Leucines and phenylalanines sit among lysines and arginines on this part of the target, a bacterial HTH luxR-type domain-containing protein. The chemical problem for a binder is to cover nonpolar surface without stranding charged or hydrogen-bonding groups away from water, across both helices and loops.

The target sequence is MKRKRSKRKVVREDRPKLLSRRESQVVELMGKGLSRAEISDRLGVSRKCVSVFIERARAKFHLKTALQLRHLAFRLEENRKMFLQ

The binder is an antibody Fv, starting from VH: EVQLQESGPSLVKPSQTLSLTCSVTGDSVSKEIWSWIRKFPGNKLEYMGYISKEGNTFYHPSLKSRISITRDTSKNQHYLQLSSVTTEDTATYYCANKGLEYWGEGTLVTVSA VL: DIVLTQSPATLSVTPGDSVSLSCRASQSVYIFLHWYQQKSHESPRLLIKYISTSVSGIPSRFSGSGSGTDFTLSINSVETEDFGMYFCQQTYSLPLTFGGGTKLEIK

Predicted starting complex, target first:
């Protein structure tokens, strides 16, 4: 019985940034424990592109390492399951 | 379009159990996480807890064993029970979806002798 | 519990003024900070999610900014329909918590 309600979702490009769609996809898969290679395969993009998205996401969260980003990605996955989506 | 409607008594006596129903239309109760929130006099909002897609619950620690959130998928409803109420439980009670994007209209419950 | 402290408690303004509402978290909530509006006799309405992402249908005069522990909701050129309560809310950790609110009222 679930119906899609797509008309209510708008992301404004002129606002201070949250993650882009691709960055969000990459971070989501990081939170599920996938490696860069597995993310590359799942999304159909090169490993180089995955690394660019990881670097951009890391910078947006002001994190110094990819490991810190992976920790935060696990928290984000918990949030998506339980709170806001 | 998702719609939520709270129903239940507006007046409850101290020490009784407050019981509220949230009726959901436009989405399935079993396929989403549903929350209860209350607003006290003075505009303070308190997140009370949720029931997950799997039927698991989270409760605010201050409400501990007094609170129960349940659901009935055949009626597409979820429920709040708050036992042993006092006048400090007087509030407007809201049900909402997981993201707190859709809120019911709210129902004022007064706890008074 | 993560405490969200909103200031000022009350803002009295004339329509057309631009205002900023503050929310400070007792610890970092990263991007998990959201803003709600509640007008008299209405339910809360989500305005901004994840610091700065506007919800569909929200007027562009509302914007959010900040990071970590310090967050701001800005309203450019307040309109008469904007008067009411504004709450920040975090979803970083359970229990979810709300700020104490800022009342935006007509001067």
């Amino acid at each position: 019985m679930k119906r899609k309600r797509s008309k209510r979702k708008v992301v404004r490009e002129d606002r201070p940034k949250l993650l882009s769609r691709r960055e969000s996809q990459v971070v989501e898969l990081m939170g599920k424990g996938l490696s860069r290679a597995e993310i590359s395969d799942r999304l159909g993009v090169s490993r180089k592109c995955v690394s660019v998205f990881i670097e951009r996401a890391r910078a947006k969260f002001h994190l110094k390492t990819a490991l810190q980003l992976r920790h935060l990605a696990f928290r984000l996955e918990e949030n998506r399951k339980m709170f806001l989506q | 379009e998702v719609q939520l409607q709270e129903s239940g008594p507006s007046l409850v006596k101290p020490s009784q159990t407050l019981s509220l129903t949230c009726s959901v239309t436009g989405d399935s109760v079993s396929k989403e996480i549903w929350s209860w929130i209350r607003k006290f006099p003075g505009n303070k909002l308190e997140y009370m807890g949720y029931i997950s897609k799997e039927g698991n619950t989270f409760y605010h620690p201050s409400l501990k064993s007094r609170i129960s959130i349940t659901r009935d998928t055949s009626k597409n409803q979820h429920y709040l029970q708050l036992s042993s109420v006092t006048t400090e439980d007087t509030a407007t009670y809201y049900c909402a979806n997981k993201g707190l994007e859709y809120w019911g209209e709210g129902t004022l419950v007064t706890v008074s002798a | 519990d993560i405490v969200l402290t909103q200031s000022p408690a009350t803002l009295s303004v004339t329509p057309g003024d631009s205002v900023s509402l503050s929310c400070r978290a007792s610890q970092s909530v990263y991007i998990f900070l959201h803003w709600y509006q509640q007008k008299s006799h209405e339910s809360p309405r989500l305005l901004i999610k994840y610091i700065s992402t506007s919800v569909s249908g929200i007027p562009s005069r509302f914007s959010g900014s900040g990071s970590g522990t310090d967050f701001t909701l800005s309203i450019n050129s307040v309109e008469t329909e904007d008067f009411g309560m504004y709450f920040c809310q975090q979803t970083y950790s359970l229990p979810l918590t709300f700020g104490g609110g800022t009342k935006l009222e007509i001067k």

Residues are numbered sequentially along each chain, without an antibody numbering scheme. Every verdict on binding derives from the interface of a predicted structure, so structures and outcomes alike are computed rather than measured. Each step alters the running best, initially the starting design, whose position on the target is uncertain.

## Step 1: CDR-L1 and CDR-L2

Against the running best, light-chain I31L with S52D likely wins on binding. A defined complex now emerges. Light-chain L31 rests against the target's helical F61 and L76, a natural nonpolar match, while light-chain D52 lies along target K17 and hydrogen-bonds to the backbone of L18 in a loop. Either swap could be responsible, and both are carried forward.

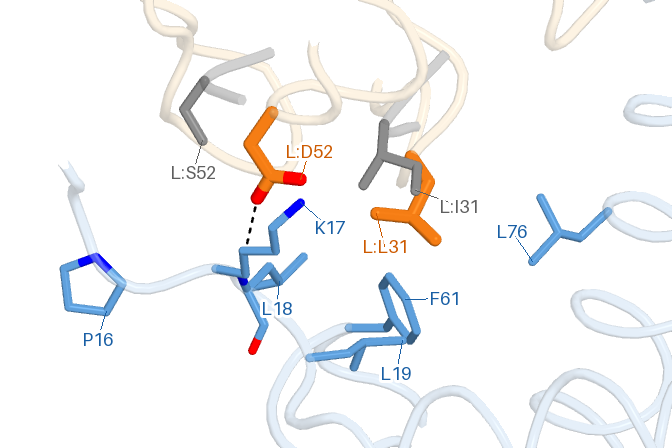
Light-chain I31L and S52D near target K17, L18, F61 and L76, with old side chains gray, new ones orange and target residues blue. In every panel, a dashed line is a polar contact in that particular model; the text goes by what most predictions agree on, which may be fewer bonds.

## Step 2: Light-chain framework and CDR-L3

The light-chain K49R and Y92R variant is predicted to bind far worse than the running best. Light-chain K49 only grazes target Q85, but Y92 packs against target R75 and hydrogen-bonds to it through both side chain and backbone. The variant has no reliable placement. An arginine facing R75 plausibly brings repulsion, although the framework swap may contribute.

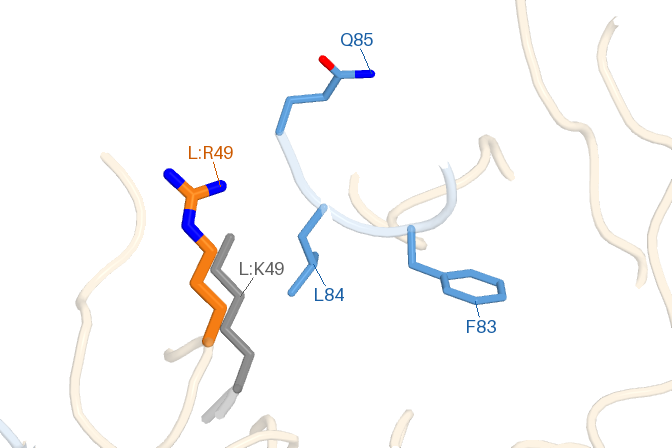
Light-chain K49R beside target F83, L84 and Q85.

## Step 3: Light-chain framework and CDR-L2

With light-chain K49F and T53V, predicted affinity falls sharply. The original residues make only glancing contact, K49 with target Q85 and T53 with target K17, yet the variant cannot be placed with confidence. Such slight contacts explain little, though both swaps put nonpolar groups beside polar target residues.

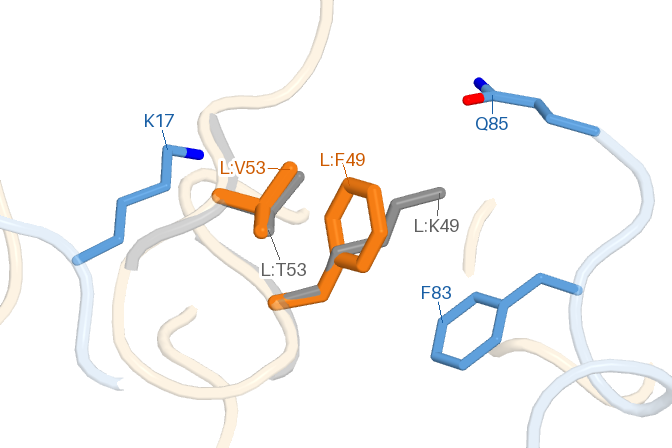
Light-chain K49F and T53V, laid onto the earlier design's pose, with target K17, F83 and Q85.

## Step 4: CDR-H3 and CDR-L1

As far as modelled binding goes, heavy-chain E101M with light-chain L31S is strongly detrimental. Heavy-chain E101 merely brushes target F83, L84 and Q85, whereas light-chain L31 covers target F61 and L76. No dependable pose remains. Serine is too small and polar to replace that nonpolar cover, making it the likelier cause, though it is not tested alone.

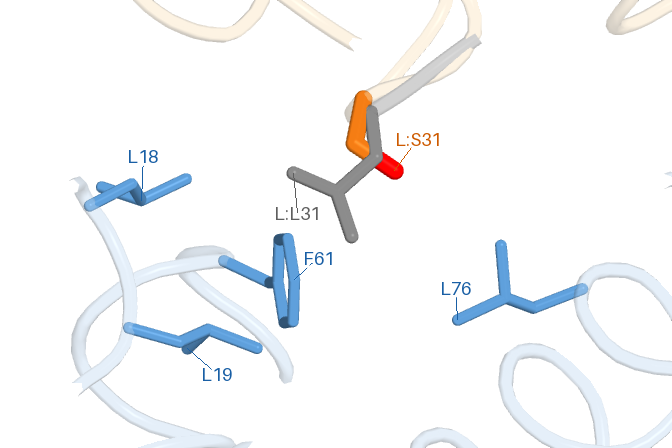
Light-chain L31S, laid onto the earlier design's pose, with target L18, L19, F61 and L76.

## Step 5: CDR-L3

Light-chain Y92F with S93Y pushes predicted binding steeply downward. Phenylalanine keeps the ring that lies against target R75 but lacks the hydroxyl that hydrogen-bonds to it. Tyrosine adds bulk at light-chain 93, where serine has no lasting target contact. Either change might explain why the complex becomes ill defined.

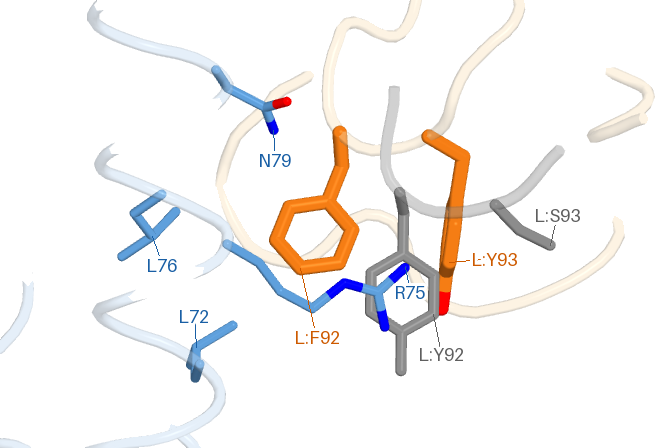
Light-chain Y92F and S93Y near target L72, R75, L76 and N79.

## Step 6: CDR-L1

In simulations of the complex, light-chain Y30H is predicted to bind less favorably than the running best. Histidine still touches target L72, as tyrosine does, but the hydrogen bond from light-chain Y92 to target R75 disappears. The smaller, more polar ring probably covers the leucine less well and may disturb the neighboring loop.

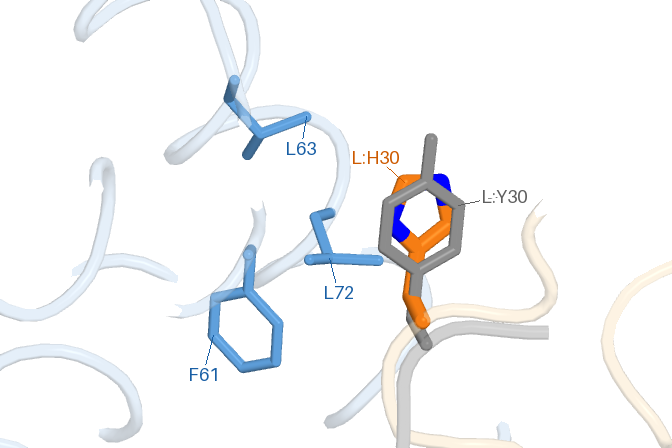
Light-chain Y30H with target F61, L63 and L72.

## Step 7: CDR-L1

Against the running best, light-chain L31H with F32L likely loses on binding by a wide margin. Light-chain L31 meets target F61 and L76, and F32 spans target L72, R75, L76 and N79 along a helix. With one made polar and the other smaller, the binder finds no convincing position, presumably because this nonpolar patch no longer fits.

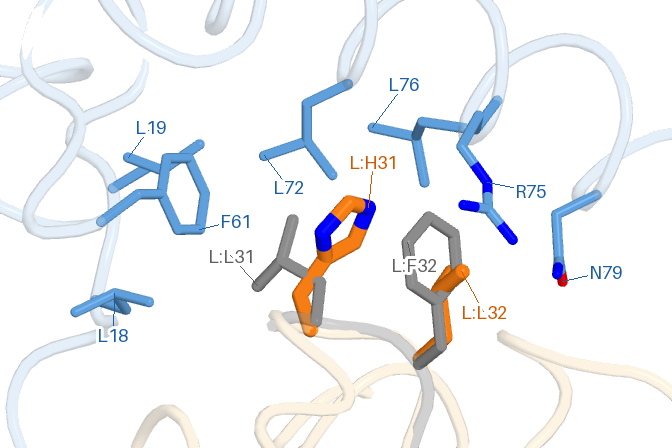
Light-chain L31H and F32L, laid onto the earlier design's pose, with target F61, L72, R75, L76 and N79.

## Step 8: CDR-H3 and CDR-L3

The variant with heavy-chain G99K and light-chain Y92L is computed to bind far worse. Heavy-chain G99 forms a backbone-to-backbone hydrogen bond with target M82, a close approach that a long lysine could obstruct. Leucine at light-chain 92 offers target R75 no polar side chain. The pose becomes uncertain, and the two effects cannot be separated.

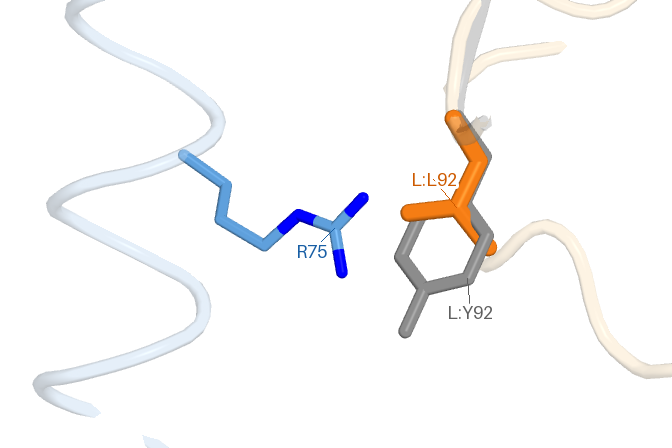
Light-chain Y92L, laid onto the earlier design's pose, beside target R75.

## Step 9: CDR-L1 and CDR-L3

Predicted affinity is greatly diminished by light-chain Y30L with T91V. Light-chain Y30 lies on target L72, and T91 hydrogen-bonds to target N79 through backbone and side chain. Valine has threonine's shape without its hydroxyl, while leucine gives up the broad aromatic face. Either loss could account for the lack of a settled complex.

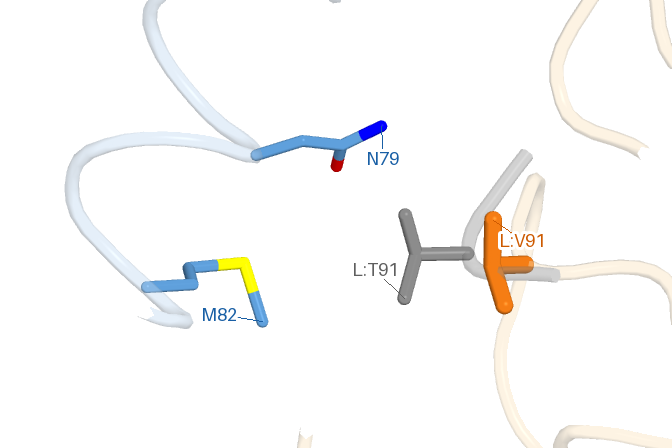
Light-chain T91V near target N79 and M82.

## Step 10: CDR-H3 and CDR-L2

For predicted binding, heavy-chain N97R and K98Q with light-chain D52Y are detrimental. In the running best, heavy-chain N97 has no consistent contact, K98 packs against target M82, and light-chain D52 engages target K17 and the L18 backbone. The variant's placement is unreliable. Losing a small acidic group beside a lysine is one plausible cause among the three.

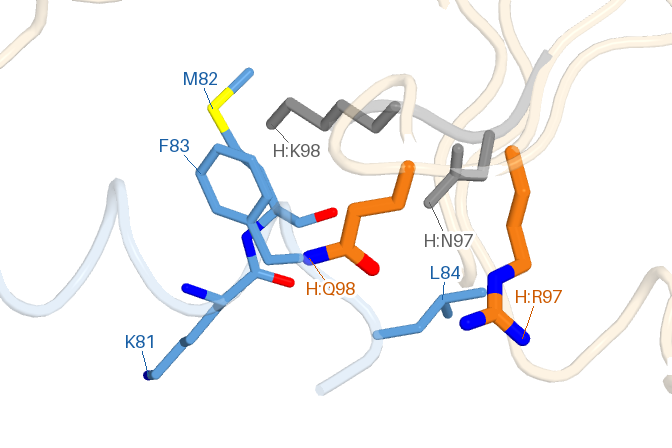
Heavy-chain K98Q and N97R, laid onto the earlier design's pose, with target K81, M82, F83 and L84.

## Step 11: CDR-H3 and CDR-L3

Heavy-chain K98R and E101L with light-chain Y92D move computed binding upward. Light-chain D92 keeps the backbone hydrogen bond to target R75 and replaces tyrosine's side-chain contacts with a salt bridge. Heavy-chain R98 retains lysine's packing on target M82, adds packing on K81 and hydrogen-bonds to the K81 backbone. Heavy-chain L101 gives up glutamate's faint contact with the target's tail.

All three are carried forward, with no single swap proven responsible. The ring at light-chain 92 is dispensable here, which suggests that the position mainly needs a polar partner for R75.

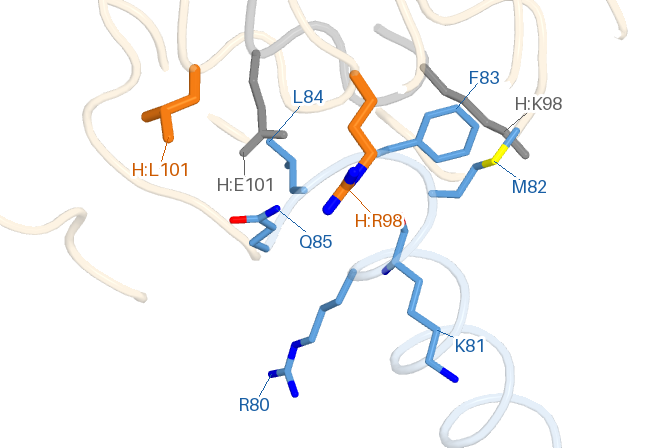
Heavy-chain K98R and E101L near target K81, M82, F83, L84 and Q85.

## Step 12: CDR-H1, CDR-H3 and CDR-L3

In the modelled complex, heavy-chain I33S and G99L with light-chain L96Q bind far less favorably than the running best. Heavy-chain G99 by now only skims target F83, whereas L99 bonds to it backbone to backbone and packs against target F83, L84 and Q85. Light-chain Q96 also gains contact with F83, and heavy-chain 33 has no steady contact in either form. These added contacts do not explain the loss; strain in the binder's loops is one possibility.

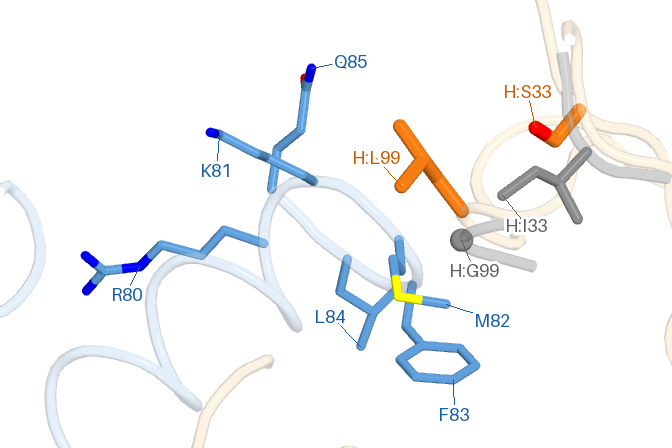
Heavy-chain G99L and I33S with target M82, F83, L84 and Q85.

## Step 13: CDR-L1

Against the running best, light-chain V29I likely wins on binding. Neither valine nor isoleucine touches the target consistently, although a hydrogen bond appears elsewhere, between light-chain S20 and target R15. The effect is presumably indirect, perhaps through better packing beneath the loop that bears light-chain 30 to 32. The swap is kept.

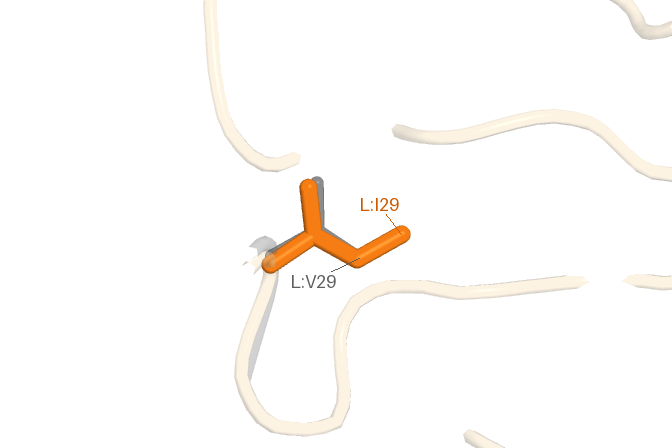
Light-chain V29I, with no target residue close enough to be drawn.

## Step 14: CDR-L2

Light-chain Y50M is judged far worse in predicted binding. Tyrosine packs against target L76, N79, R80 and L84, and hydrogen-bonds to N79 and the backbones of R80 and L84. Methionine keeps only the packing on N79; the binder shifts, and light-chain S20 loses its bond to target R15. This single swap suggests that the site depends on a rigid ring tipped with a hydroxyl.

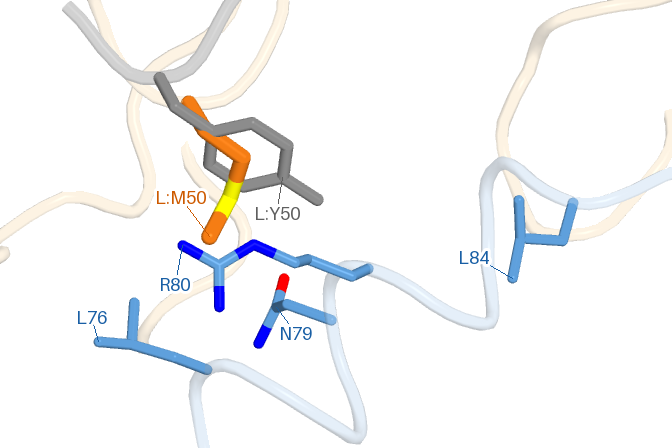
Light-chain Y50M among target L76, N79, R80 and L84.

## Step 15: CDR-H1 and CDR-L3

Expected affinity declines with heavy-chain I33V and light-chain T91L. Heavy-chain I33 packs on target M82 in the current running best, and the shorter valine scarcely reaches it. Light-chain L91 preserves threonine's backbone bond to target N79 and its packing on F83, but loses the side-chain hydrogen bond to N79. Both small losses may contribute.

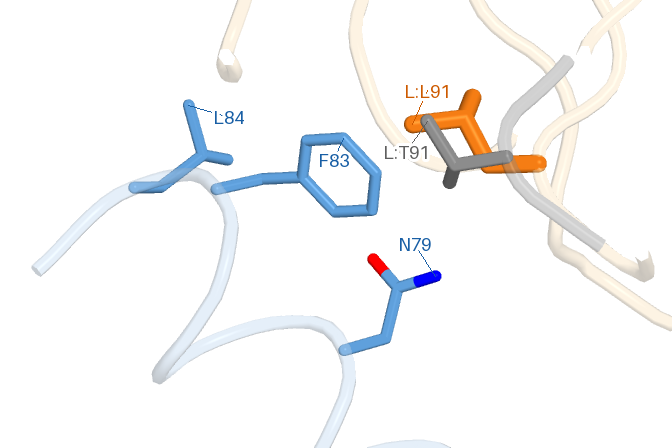
Light-chain T91L with target N79, F83 and L84.

## Step 16: CDR-H3 and CDR-L1

Heavy-chain R98S with light-chain F32W is highly detrimental to modelled binding. Serine lacks the reach of heavy-chain R98 across target M82, and tryptophan may be too large where light-chain F32 fits against target L72, R75, L76 and N79. No trustworthy pose results. Both replacements of F32 lose this way, although each comes with a second swap.

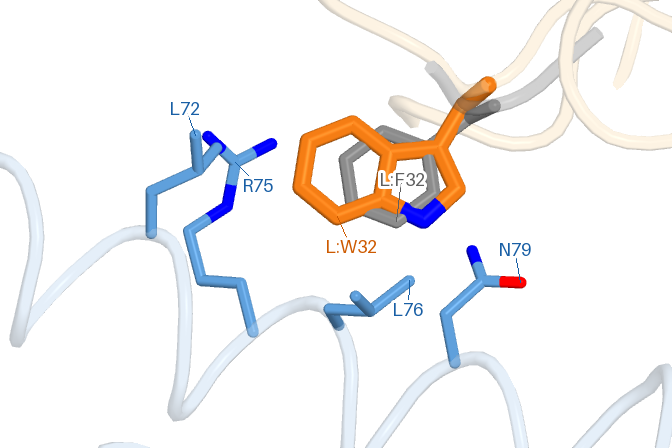
Light-chain F32W against target L72, R75, L76 and N79.

## Step 17: CDR-H3 and CDR-L2

Heavy-chain L100E with light-chain Y50R drives predicted binding far downward. Heavy-chain 100 has no steady target contact before or after. Light-chain R50 trades tyrosine's packing and hydrogen bonds for fleeting contact with target N79, R80 and F83, and light-chain T91 comes away from F83. As with methionine, a flexible chain seems a poor substitute for the ring, and here it also brings positive charge near R80.

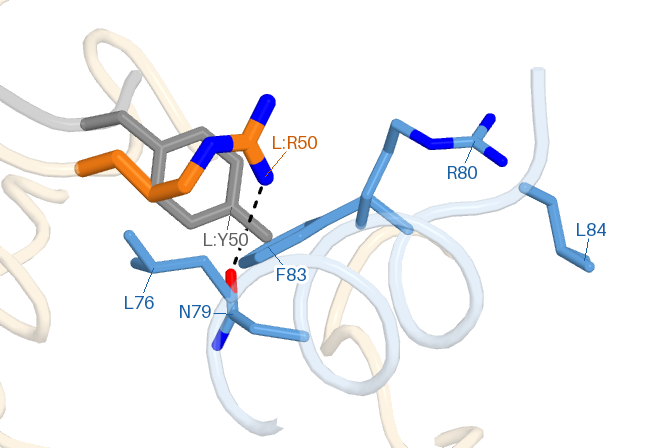
Light-chain Y50R with target L76, N79, R80, F83 and L84.

## Step 18: CDR-H1 and CDR-L2

Heavy-chain I33L with light-chain T53E is predicted to bind more favorably than the running best. Light-chain E53 forms a salt bridge with target R80, where threonine has no lasting contact, and heavy-chain L33 maintains the packing on target M82. Elsewhere, heavy-chain Y50 gains packing on target F83, and heavy-chain R98 gains hydrogen bonds to Q85 and the F83 backbone, while light-chain S20 releases target R15. The salt bridge is an appealing explanation but is not isolated, and both swaps are kept.

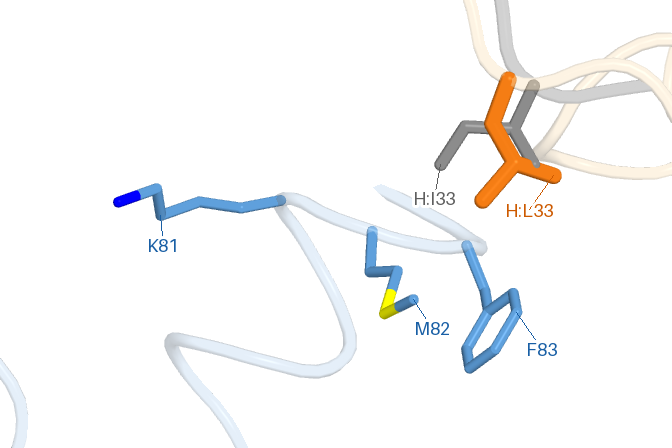
Heavy-chain I33L near target K81, M82 and F83.

## The resulting design

The step 18 variant is the overall best, with a confidently modelled interface and far better predicted binding than the start. It carries heavy-chain I33L, K98R and E101L, and light-chain V29I, I31L, S52D, T53E and Y92D.

Its sequence is VH: EVQLQESGPSLVKPSQTLSLTCSVTGDSVSKELWSWIRKFPGNKLEYMGYISKEGNTFYHPSLKSRISITRDTSKNQHYLQLSSVTTEDTATYYCANRGLLYWGEGTLVTVSA VL: DIVLTQSPATLSVTPGDSVSLSCRASQSIYLFLHWYQQKSHESPRLLIKYIDESVSGIPSRFSGSGSGTDFTLSINSVETEDFGMYFCQQTDSLPLTFGGGTKLEIK

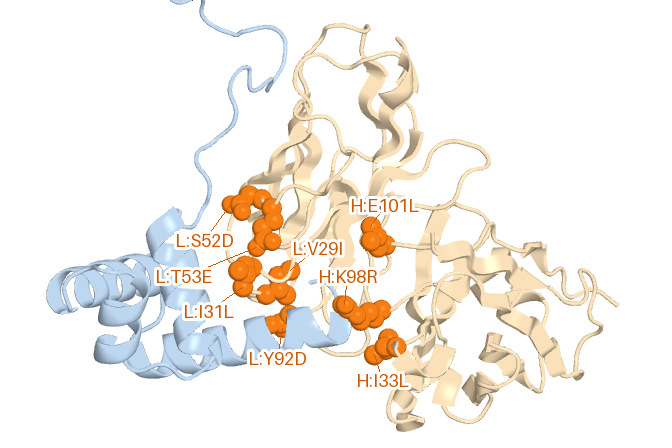
The whole final complex, with the target pale blue, the binder pale orange and side chains that differ from the start as orange spheres.

## What the target asks of a binder

The predictions favor nonpolar cover for target F61, L72 and L76, supplied by light-chain Y30, L31 and F32, with isoleucine at light-chain 29 helping indirectly. They favor tyrosine at light-chain 50, which joins packing to hydrogen bonding around target N79, R80 and L84, and a small hydroxyl-bearing residue at light-chain 91 for N79. Single swaps support light-chain 29, 30 and 50; the other preferences are inferred from combinations and contacts.

The target's basic residues appear best met by acids: light-chain D92 for R75, E53 for R80 and D52 beside K17. Along the target's tail, the models favor leucine at heavy-chain 33 against M82, a long hydrogen-bond donor such as arginine at heavy-chain 98, and glycine at heavy-chain 99 for a close backbone approach.

The predictions disfavor replacing light-chain Y50 with a flexible side chain, making light-chain 30 or 31 smaller and more polar, resizing F32, or removing the hydroxyl of T91. Variants that replace light-chain K49, enlarge heavy-chain G99, or present target R75 with a positive or purely nonpolar side chain also fare poorly, even in the one case where new contacts form.